The target was the RNA polymerase factor sigma-70 from Actinomycetes, in a sequence that may represent a single domain. Its binding site was a largely hydrophobic surface of beta strands, interrupted by a few polar side chains and flanked by a glycine-rich loop near the N-terminus.

Target sequence: MPIQGGGLRAALASVNRQPAVAFYLWRKPEGAYLPLTIDVLRVKGGAITEIVTFHDDQFPRLGLPERLPADGTE

The binder was a nanobody (VHH), which started as: QVQLQESGGGLVQPGGSLRLSCIASGRTSGISMMGWFRQVPGKERTFVSGIKFIGDETYYVNSVKGRFTISRDRAKNTVYLQMNSLKPEDTAVYYCAAILLLSTDFYWGQGTQVTVSS

In silico complex, binder last:
Amino acid sequence: MPIQGGGLRAALASVNRQPAVAFYLWRKPEGAYLPLTIDVLRVKGGAITEIVTFHDDQFPRLGLPERLPADGTE
Amino acid sequence: QVQLQESGGGLVQPGGSLRLSCIASGRTSGISMMGWFRQVPGKERTFVSGIKFIGDETYYVNSVKGRFTISRDRAKNTVYLQMNSLKPEDTAVYYCAAILLLSTDFYWGQGTQVTVSS
Repeated sequence: MPIQGGGLRAALASVNRQPAVAFYLWRKPEGAYLPLTIDVLRVKGGAITEIVTFHDDQFPRLGLPERLPADGTE
Repeated sequence: QVQLQESGGGLVQPGGSLRLSCIASGRTSGISMMGWFRQVPGKERTFVSGIKFIGDETYYVNSVKGRFTISRDRAKNTVYLQMNSLKPEDTAVYYCAAILLLSTDFYWGQGTQVTVSS
């Protein structure tokens, strides 16, 4: 079984109908995964033609959660 | 598939420096980020620092900011972690990791031991 990244969580997402990968970093004082960065990919003809990176403060404008809970707290 | 090989760990006194290297091989064209994690026995592996392959933006946990510097050599598919002002609490096995575009899975190296002790 592959070991998942400790303290860094990657999640697949969609931004303006484009595929994206969002990264969240564990913040011990907050007890939550907080936004780090997100890559939004432009795909044309089956190929990636552009990657646009957004910063942690832009997650709300992109419709993304501003925090994720600790692992196993569903 | 991506294979990662770390090097550069060792024993150093507090205040000392080490430089870790991680060479990526295999299908490396899809890597979106590489970085370093560390693990103390009995605890989970935790993120230390990362570098995005698009734009070379870097990220650090607060405990290492100002002391550690991540960089890469684009021609060699190699990522470095320069560790300065080392403290005993930095003692751990350091693992290189790679994240591919549109994937949540991490690829891992075998780890390299860093020990900071007087």

All structures and outcomes described here were predicted computationally, and none was verified by experiment. Numbering runs sequentially along each chain, without an antibody scheme.

At the start, the binder's framework residues Phe37, Arg45, Phe47 and Trp108 met the target segment from Ile3 to Leu8. CDR1 touched target Phe23, CDR2 faced the polar target residues Thr37, Asp39 and His55, and CDR3 covered hydrophobic ones, including Ala10, Leu12, Leu41 and Ile51. Each step introduced mutations into the baseline, the best design up to that point, and was compared with it.

## Step 1: Leu100Asn

Leu100Asn placed a polar amide in CDR3, where the leucine had made no lasting contact with the target. The modelled interface deteriorated, and the starting design remained the baseline. The variant could not be placed reliably on the target, so contacts offered no explanation. The leucine may have helped to shape its own loop.

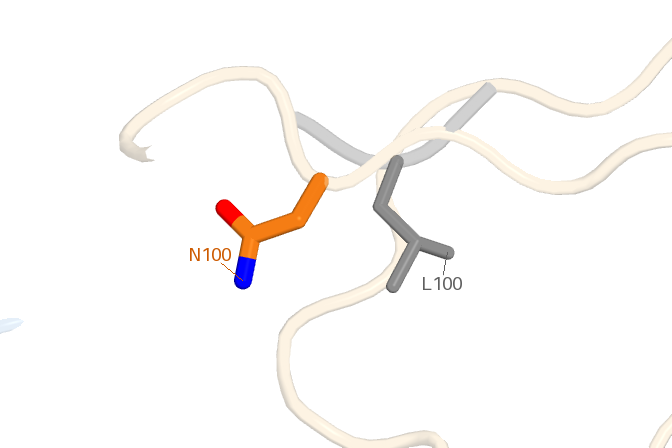
Leu100Asn is shown with the old side chain in gray and the new in orange; target residues, blue in the close-ups, were too distant to draw here. These views use one predicted model apiece and draw its polar contacts as dashes; only those that persist from model to model count as bonds in the text.

## Step 2: Ile54Ser, Leu101Ile and Thr104Ala

Ile54 in CDR2 and Leu101 in CDR3 had both rested against target Ile51, while Thr104 in CDR3 lay on target Ala10, Ala11 and Leu12. Together, the three mutations were expected to enhance affinity, and they entered the baseline.

Ser54 stayed against target Ile51 and added hydrogen bonds to target Asp39 and Thr53. Ile101 also reached target Leu41, and Ala104 kept the threonine's partners. Elsewhere, binder Ser32 engaged target Phe23 and Asp39, and binder Leu102 exchanged target Leu41 for Ile48. Smaller side chains may have allowed a closer fit, although this step isolated no single mutation.

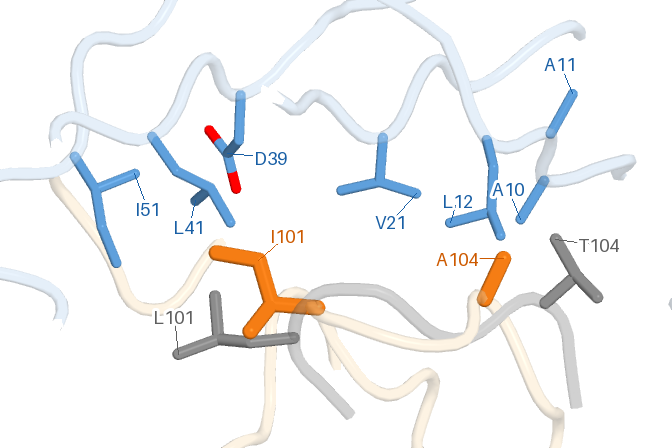
Thr104Ala and Leu101Ile are shown with target Ala10, Ala11, Leu12, Leu41 and Ile51.

## Step 3: Ser103Thr

Ser103 in CDR3 had only grazed target Leu12. With Ser103Thr, the modelled interface was essentially unchanged, and the baseline kept its serine. Threonine made the same marginal contact, suggesting that its extra methyl group was tolerated but found little to do.

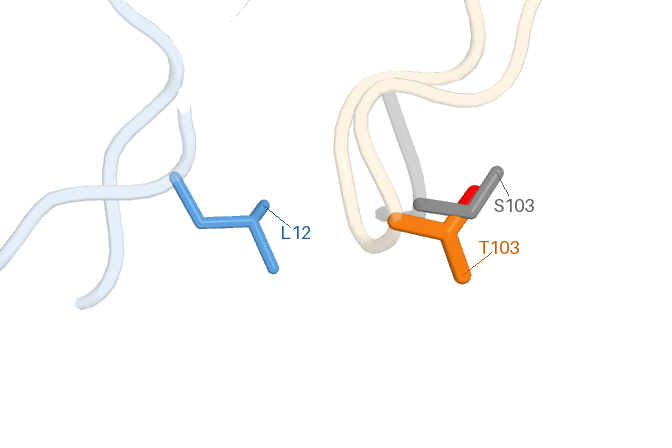
Ser103Thr is shown beside target Leu12.

## Step 4: Ser32Phe and Tyr59Ser

Ser32 in CDR1 had touched target Phe23 and hydrogen-bonded to target Asp39. Tyr59 in CDR2 had covered target Leu36 and Thr37, with a hydrogen bond to the latter. The pair of mutations was expected to reduce affinity greatly and was dropped. No dependable bound arrangement emerged. Crowding by the new phenylalanine and loss of the tyrosine's contacts were both plausible causes.

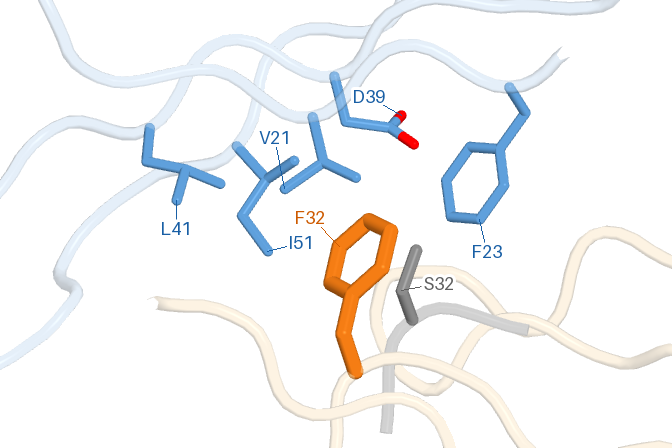
Ser32Phe is shown among target Val21, Phe23, Asp39, Leu41 and Ile51.

## Step 5: Ser32Ala

Ser32Ala removed the hydroxyl from the same serine, which sat against target Phe23 and bonded to target Asp39. The modelled interface improved, giving a new baseline. Alanine retained the contact with the aromatic ring and gave up the hydrogen bond. A small nonpolar group probably suited this spot better, since a buried hydroxyl does not always repay the cost of leaving water.

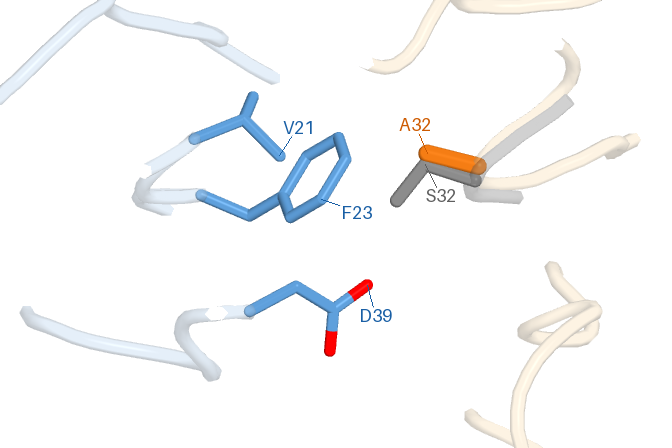
Ser32Ala is shown with target Val21, Phe23 and Asp39.

## Step 6: Glu57Met and Phe106Met

Glu57 in CDR2 had brushed target Thr53 and His55, whereas Phe106 in CDR3 had nestled among target Ile3, Gly5, Leu8 and Ala10. With methionine at both positions, the modelled interface deteriorated, and neither was kept.

Met57 settled against target His55, but Met106 retained only a glancing contact with target Leu8. Binder Lys52 gained contact with target Thr53, while binder Ser54 lost its bond to target Asp39. Losing the ring's broad packing probably outweighed the gains.

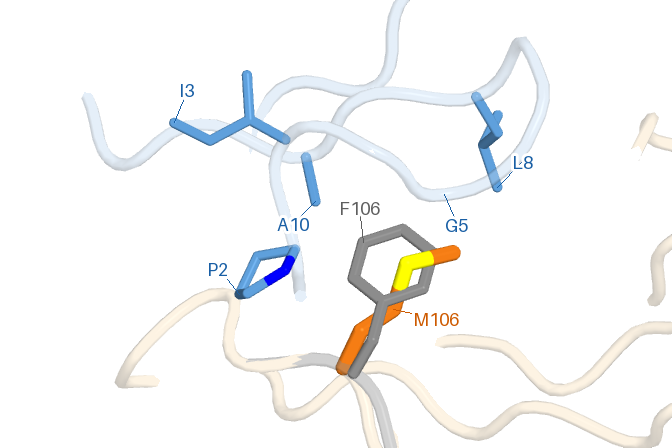
Phe106Met is shown with target Pro2, Ile3, Gly5, Leu8 and Ala10.

## Step 7: Ile99Val and Phe106Leu

These mutations trimmed two CDR3 side chains: Ile99, which touched target Phe23, and Phe106, which spanned the target's loop, Leu8 and Ala10. They were expected to reduce affinity sharply, so the baseline stood. The model found no convincing placement for the variant. Both replacements were still hydrophobic, which suggested that size and shape mattered at one or both positions.

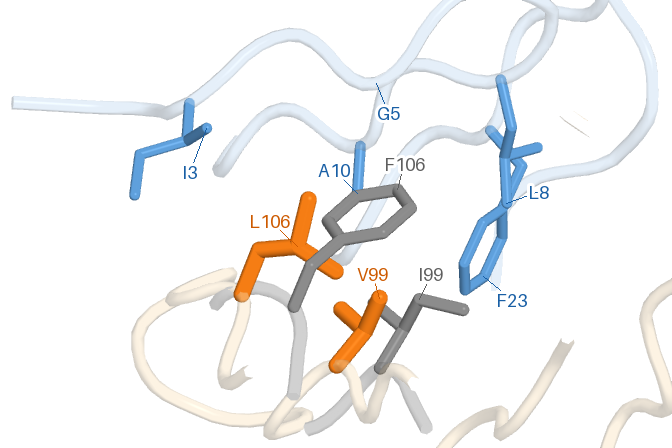
Phe106Leu and Ile99Val are shown with target Ile3, Gly5, Leu8, Ala10 and Phe23.

## Step 8: Ala104Thr

Ala104Thr restored the starting residue at the position facing target Ala10, Ala11 and Leu12. The modelled interface deteriorated severely, and alanine stayed. The binder no longer had a well-defined position on the target. Threonine had fitted in the starting design, so the other mutations adopted since then may have left less room for its branched, polar side chain.

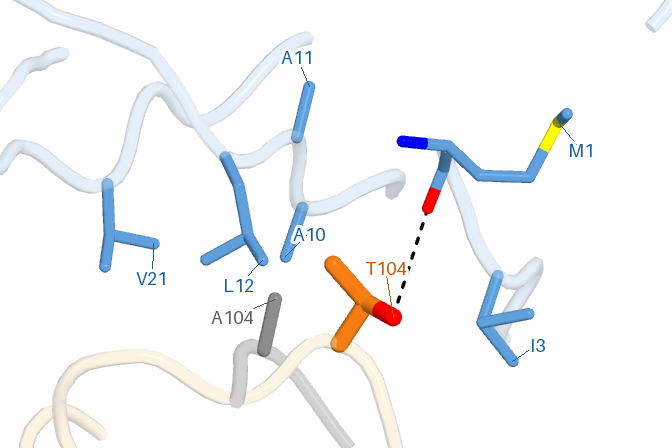
Ala104Thr is shown with target Ala10, Ala11, Leu12 and Val21.

## Step 9: Glu57Val and Phe106Met

Glu57, lightly touching target Thr53 and His55, became valine, and Phe106, lying against the target's loop, Leu8 and Ala10, became methionine. This combination was expected to reduce affinity and was set aside.

Val57 had no persistent partner, and Met106 only skimmed target Pro2, Ile3 and Leu8. Binder Arg45 gained a backbone hydrogen bond with target Gly6, but Ala32 left target Phe23 and Ser54 lost its bond to target Asp39. The resemblance to step 6 pointed toward Phe106Met, although it was never tested alone.

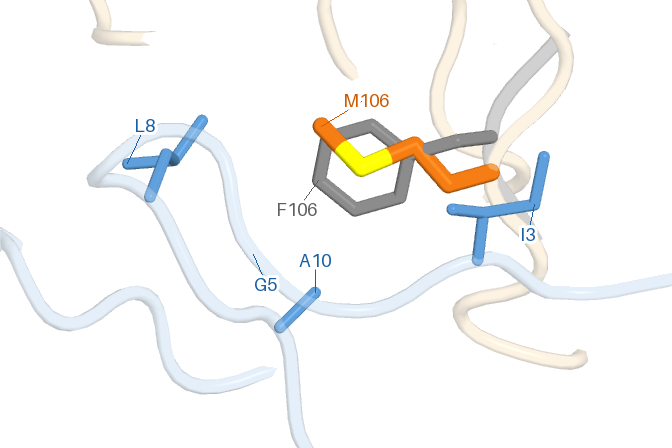
Phe106Met is shown with target Ile3, Gly5, Leu8 and Ala10.

## Step 10: Lys52Thr and Phe106Met

Lys52 in CDR2 had lain along target Thr37 and Asp39, hydrogen-bonding to the first and forming a salt bridge with the second. Phe106 had supplied the packing around target Leu8. Replacing both made the modelled interface deteriorate greatly, and the baseline held. No trustworthy complex was predicted. Threonine was short and uncharged, so loss of the salt bridge probably compounded loss of the ring.

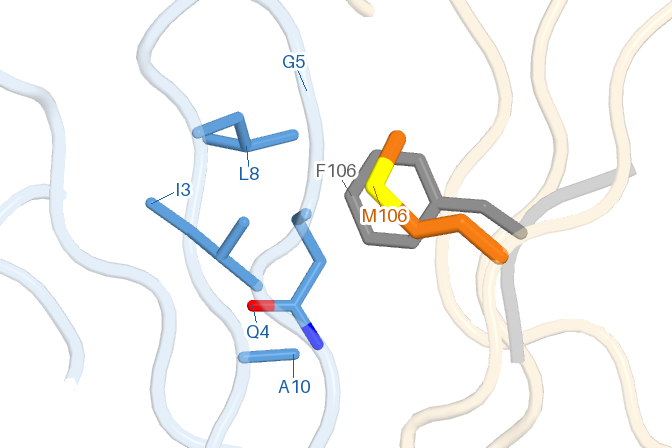
Phe106Met is shown with target Ile3, Gln4, Gly5, Leu8 and Ala10.

## Step 11: Ile101Pro, Leu102Val and Phe106Lys

In CDR3, Ile101 had contacted target Leu41 and Ile51, Leu102 had met target Ile48, and Phe106 had covered the patch around target Leu8. A large reduction in affinity was expected, and all three mutations were discarded. The bound geometry was too uncertain to assign contacts. Proline could have distorted the loop, valine shortened its reach, or lysine brought charge onto a nonpolar surface.

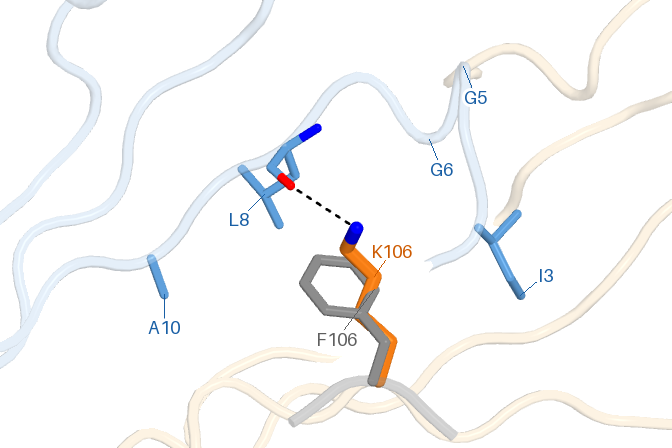
Phe106Lys is shown with target Ile3, Gly5, Gly6, Leu8 and Ala10.

## Step 12: Ser103Gln

Ser103Gln put a longer polar side chain where serine had just reached target Leu12. The modelled interface deteriorated, leaving the baseline as it was. Glutamine made the same faint contact, so the contacts did not explain the difference.

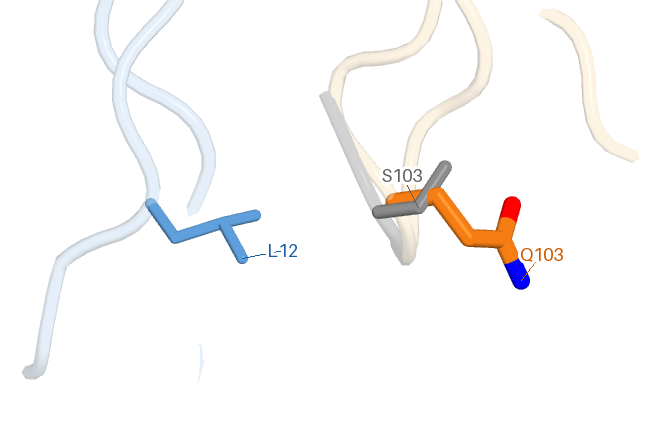
Ser103Gln is shown next to target Leu12.

## Step 13: Ser103Leu

Ser103Leu offered a hydrophobic side chain at the same marginal contact with target Leu12. It was expected to reduce affinity and was not retained. Leucine, too, merely grazed the target. Taken with the threonine and glutamine results, this suggested that the position preferred a small, hydroxyl-bearing residue, perhaps for the sake of loop shape.

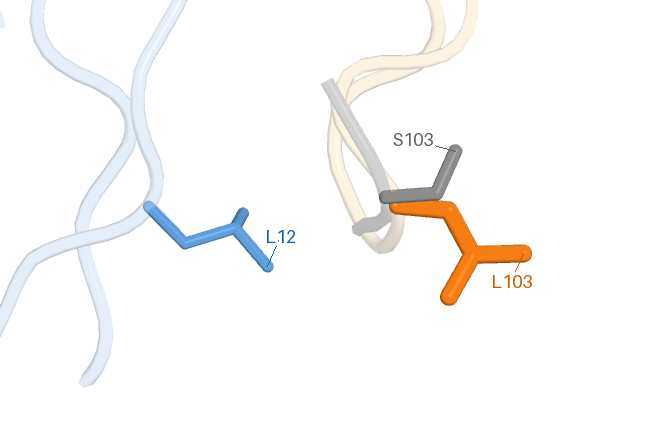
Ser103Leu is shown next to target Leu12.

## Step 14: Lys52Glu, Leu102Met and Ala104Ser

Lys52 had bonded to target Thr37 and Asp39, Leu102 had touched target Ile48, and Ala104 had lain on target Ala10 through Leu12. With the three mutations, the modelled interface deteriorated drastically, and none was carried forward. The variant had no reliable binding position. Repulsion between Glu52 and target Asp39 was a likely contributor, though the other changes could have shared the cost.

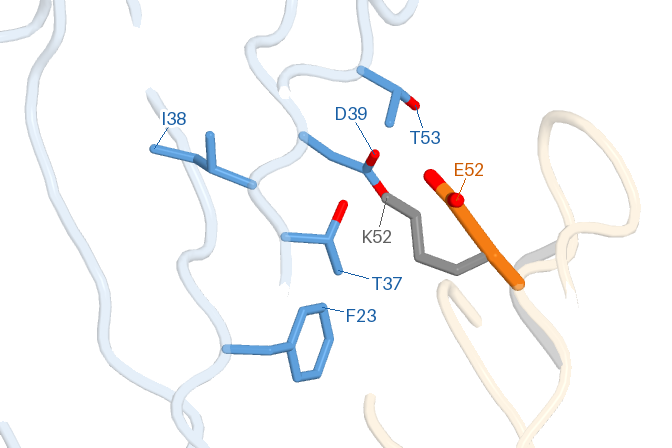
Lys52Glu, overlaid on the earlier design's pose, is shown with target Phe23, Thr37, Asp39 and Thr53.

## Step 15: Ser54Lys and Thr58Pro

Ser54 had touched target Ile51 and hydrogen-bonded to target Asp39 and Thr53. Thr58, also in CDR2, had no regular partner on the target. The two mutations were expected to enhance affinity, and both joined the baseline.

Lys54 kept the packing against target Ile51 and traded the serine's hydrogen bonds for one to that isoleucine's backbone. Binder Lys52 gained contact with target Thr53, while Pro58 made no steady contact. The benefit could have come from the new bond, from proline stiffening CDR2, or from both.

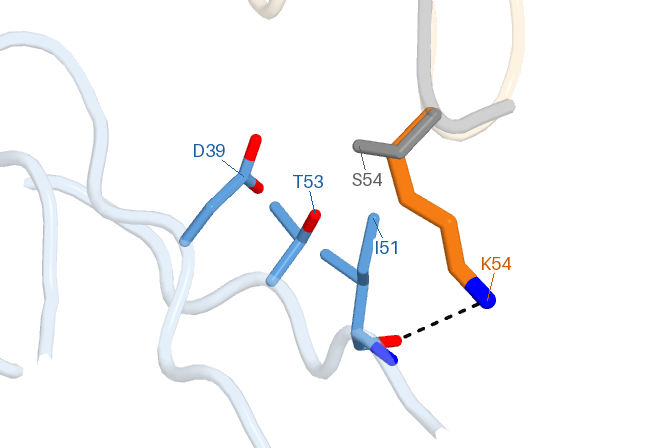
Ser54Lys is shown with target Asp39, Ile51 and Thr53.

## Step 16: Tyr59Thr and Ser103Thr

Threonine replaced both Tyr59, which covered target Leu36 and bonded to target Thr37, and Ser103, which skimmed target Leu12. The modelled interface improved, and the variant became the baseline.

Thr59 kept only target Leu36, and Thr103 remained peripheral. Binder Glu57 gained a hydrogen bond to target His55. Binder Lys52 reached target Phe23 but lost its bond to target Thr37 and its packing against target Thr53, while Phe106 left target Gly5. Since Ser103Thr alone had been neutral earlier, Tyr59Thr was the likelier cause, perhaps by letting CDR2 resettle.

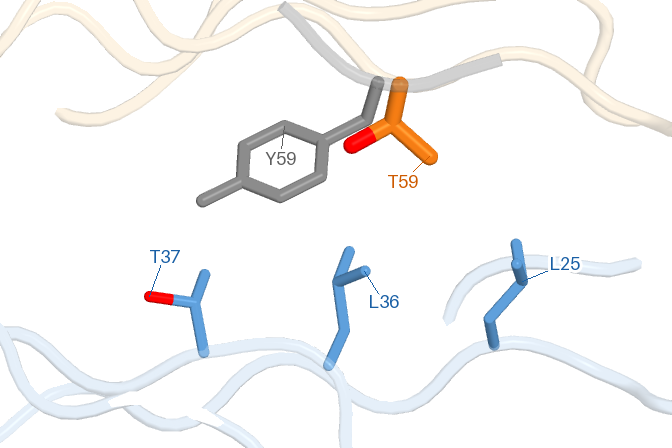
Tyr59Thr is shown with target Leu25, Leu36 and Thr37.

## Step 17: Ile101Met

Ile101Met exchanged a branched side chain, resting on target Leu41 and Ile51, for a longer, flexible one. The mutation was expected to enhance affinity and was adopted. Methionine preserved both contacts and extended to target Ile48, while binder Leu102 regained target Leu41. The added reach probably let the two neighbors fill this hydrophobic patch more completely.

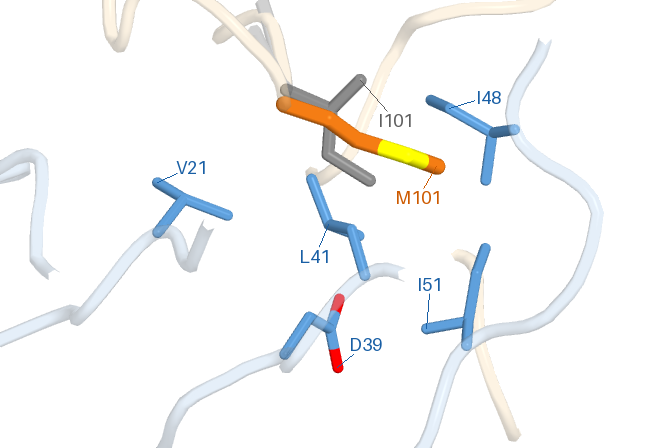
Ile101Met is shown with target Val21, Asp39, Leu41, Ile48 and Ile51.

## Step 18: Leu100Ile, Met101Tyr and Ala104Ile

Leu100 had brushed target Val21, Met101 had covered target Leu41, Ile48 and Ile51, and Ala104 had faced target Ala10 through Leu12. The modelled interface deteriorated greatly, so the baseline was retained.

Ile100 made no lasting contact. Tyr101 and Ile104 kept their predecessors' partners and both added target Val21, with the tyrosine also bonding to target Asp39. Binder Lys52 regained its hydrogen bond to target Thr37 but lost its packing there and on target Asp39, along with its bond to target Thr53. The bulkier residues may have won their extra contacts by disturbing the fit nearby.

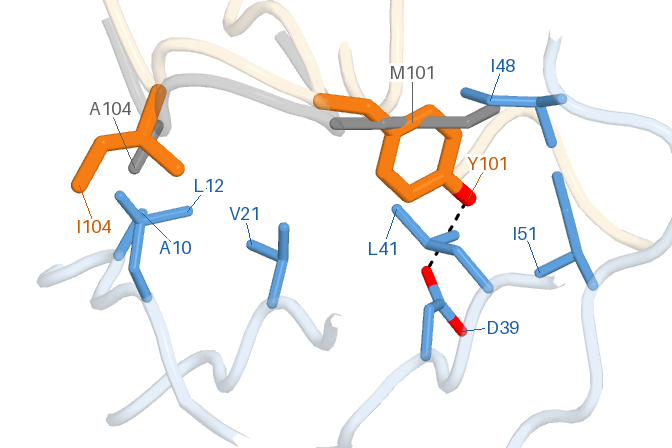
Met101Tyr and Ala104Ile are shown with target Ala10, Leu12, Val21, Asp39, Leu41, Ile48 and Ile51.

## Step 19: Lys52Arg and Lys54Gly

Lys52 had touched target Phe23 and Thr37, with a salt bridge to target Asp39 and a hydrogen bond to target Thr53. Lys54 had held target Ile51. Mutating both was expected to reduce affinity substantially, and the lysines stayed.

Arg52 preserved the salt bridge and hydrogen bond, and binder Leu102 picked up target Pro19, but Gly54 lost hold of the target. That loss, with glycine's added flexibility, was a plausible explanation, although a cost from the larger arginine could not be excluded.

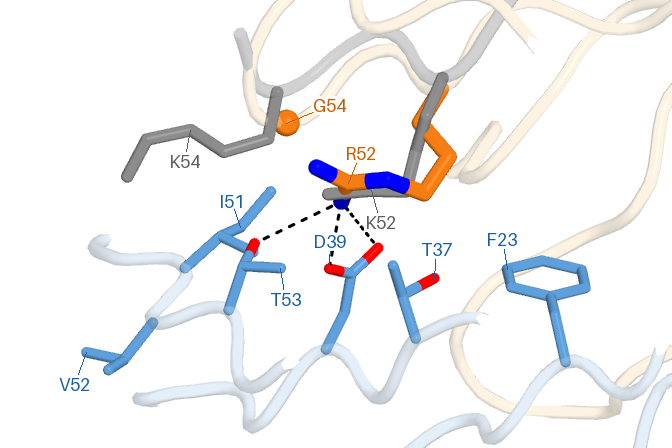
Lys52Arg and Lys54Gly are shown with target Phe23, Thr37, Asp39, Ile51 and Thr53.

## The resulting design

The best design overall came from step 17, and its modelled interface was greatly improved over the start and predicted with confidence. Relative to the starting sequence, it carried Ser32Ala, Ile54Lys, Thr58Pro, Tyr59Thr, Leu101Met, Ser103Thr and Thr104Ala.

Final sequence: QVQLQESGGGLVQPGGSLRLSCIASGRTSGIAMMGWFRQVPGKERTFVSGIKFKGDEPTYVNSVKGRFTISRDRAKNTVYLQMNSLKPEDTAVYYCAAILMLTADFYWGQGTQVTVSS

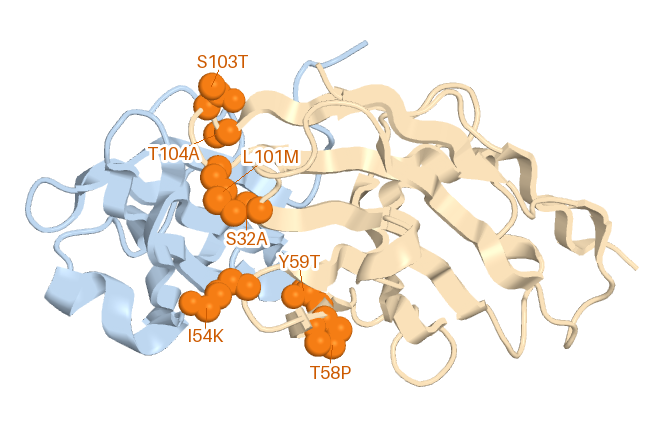
The whole final complex is shown with the target in pale blue, the binder in pale orange and the side chains that differ from the start as orange spheres.

## What the target asked of a binder

The predictions favored closely fitted nonpolar side chains across the strands. Binder Ala32, Met33 and Ile99 gathered around target Phe23, while Met101 and Leu102 together covered target Leu41, Ile48 and Ile51. Single mutations gave the clearest support for small alanines at binder positions 32 and 104 and a flexible methionine at 101.

At the target's loop, framework Arg45 and Phe47 made backbone hydrogen bonds with target Gly6, and Trp108 bonded to the backbone of target Ile3. Binder Phe37 and Phe106 added aromatic packing. Every variant lacking Phe106 fared worse, although each carried other mutations too.

On the polar patch, the predictions favored a positive Lys52 opposite target Asp39, Lys54 reaching the backbone of target Ile51, Glu57 bonded to target His55, and a compact Thr59 against target Leu25 and Leu36. These preferences rested on combined mutations and were less certain.

The predictions disfavored threonine at binder position 104 and glutamine or leucine at 103. More tentatively, they argued against aromatic bulk at 32 or 101, glycine at 54, and giving up either the positive charge at 52 or the ring at 106.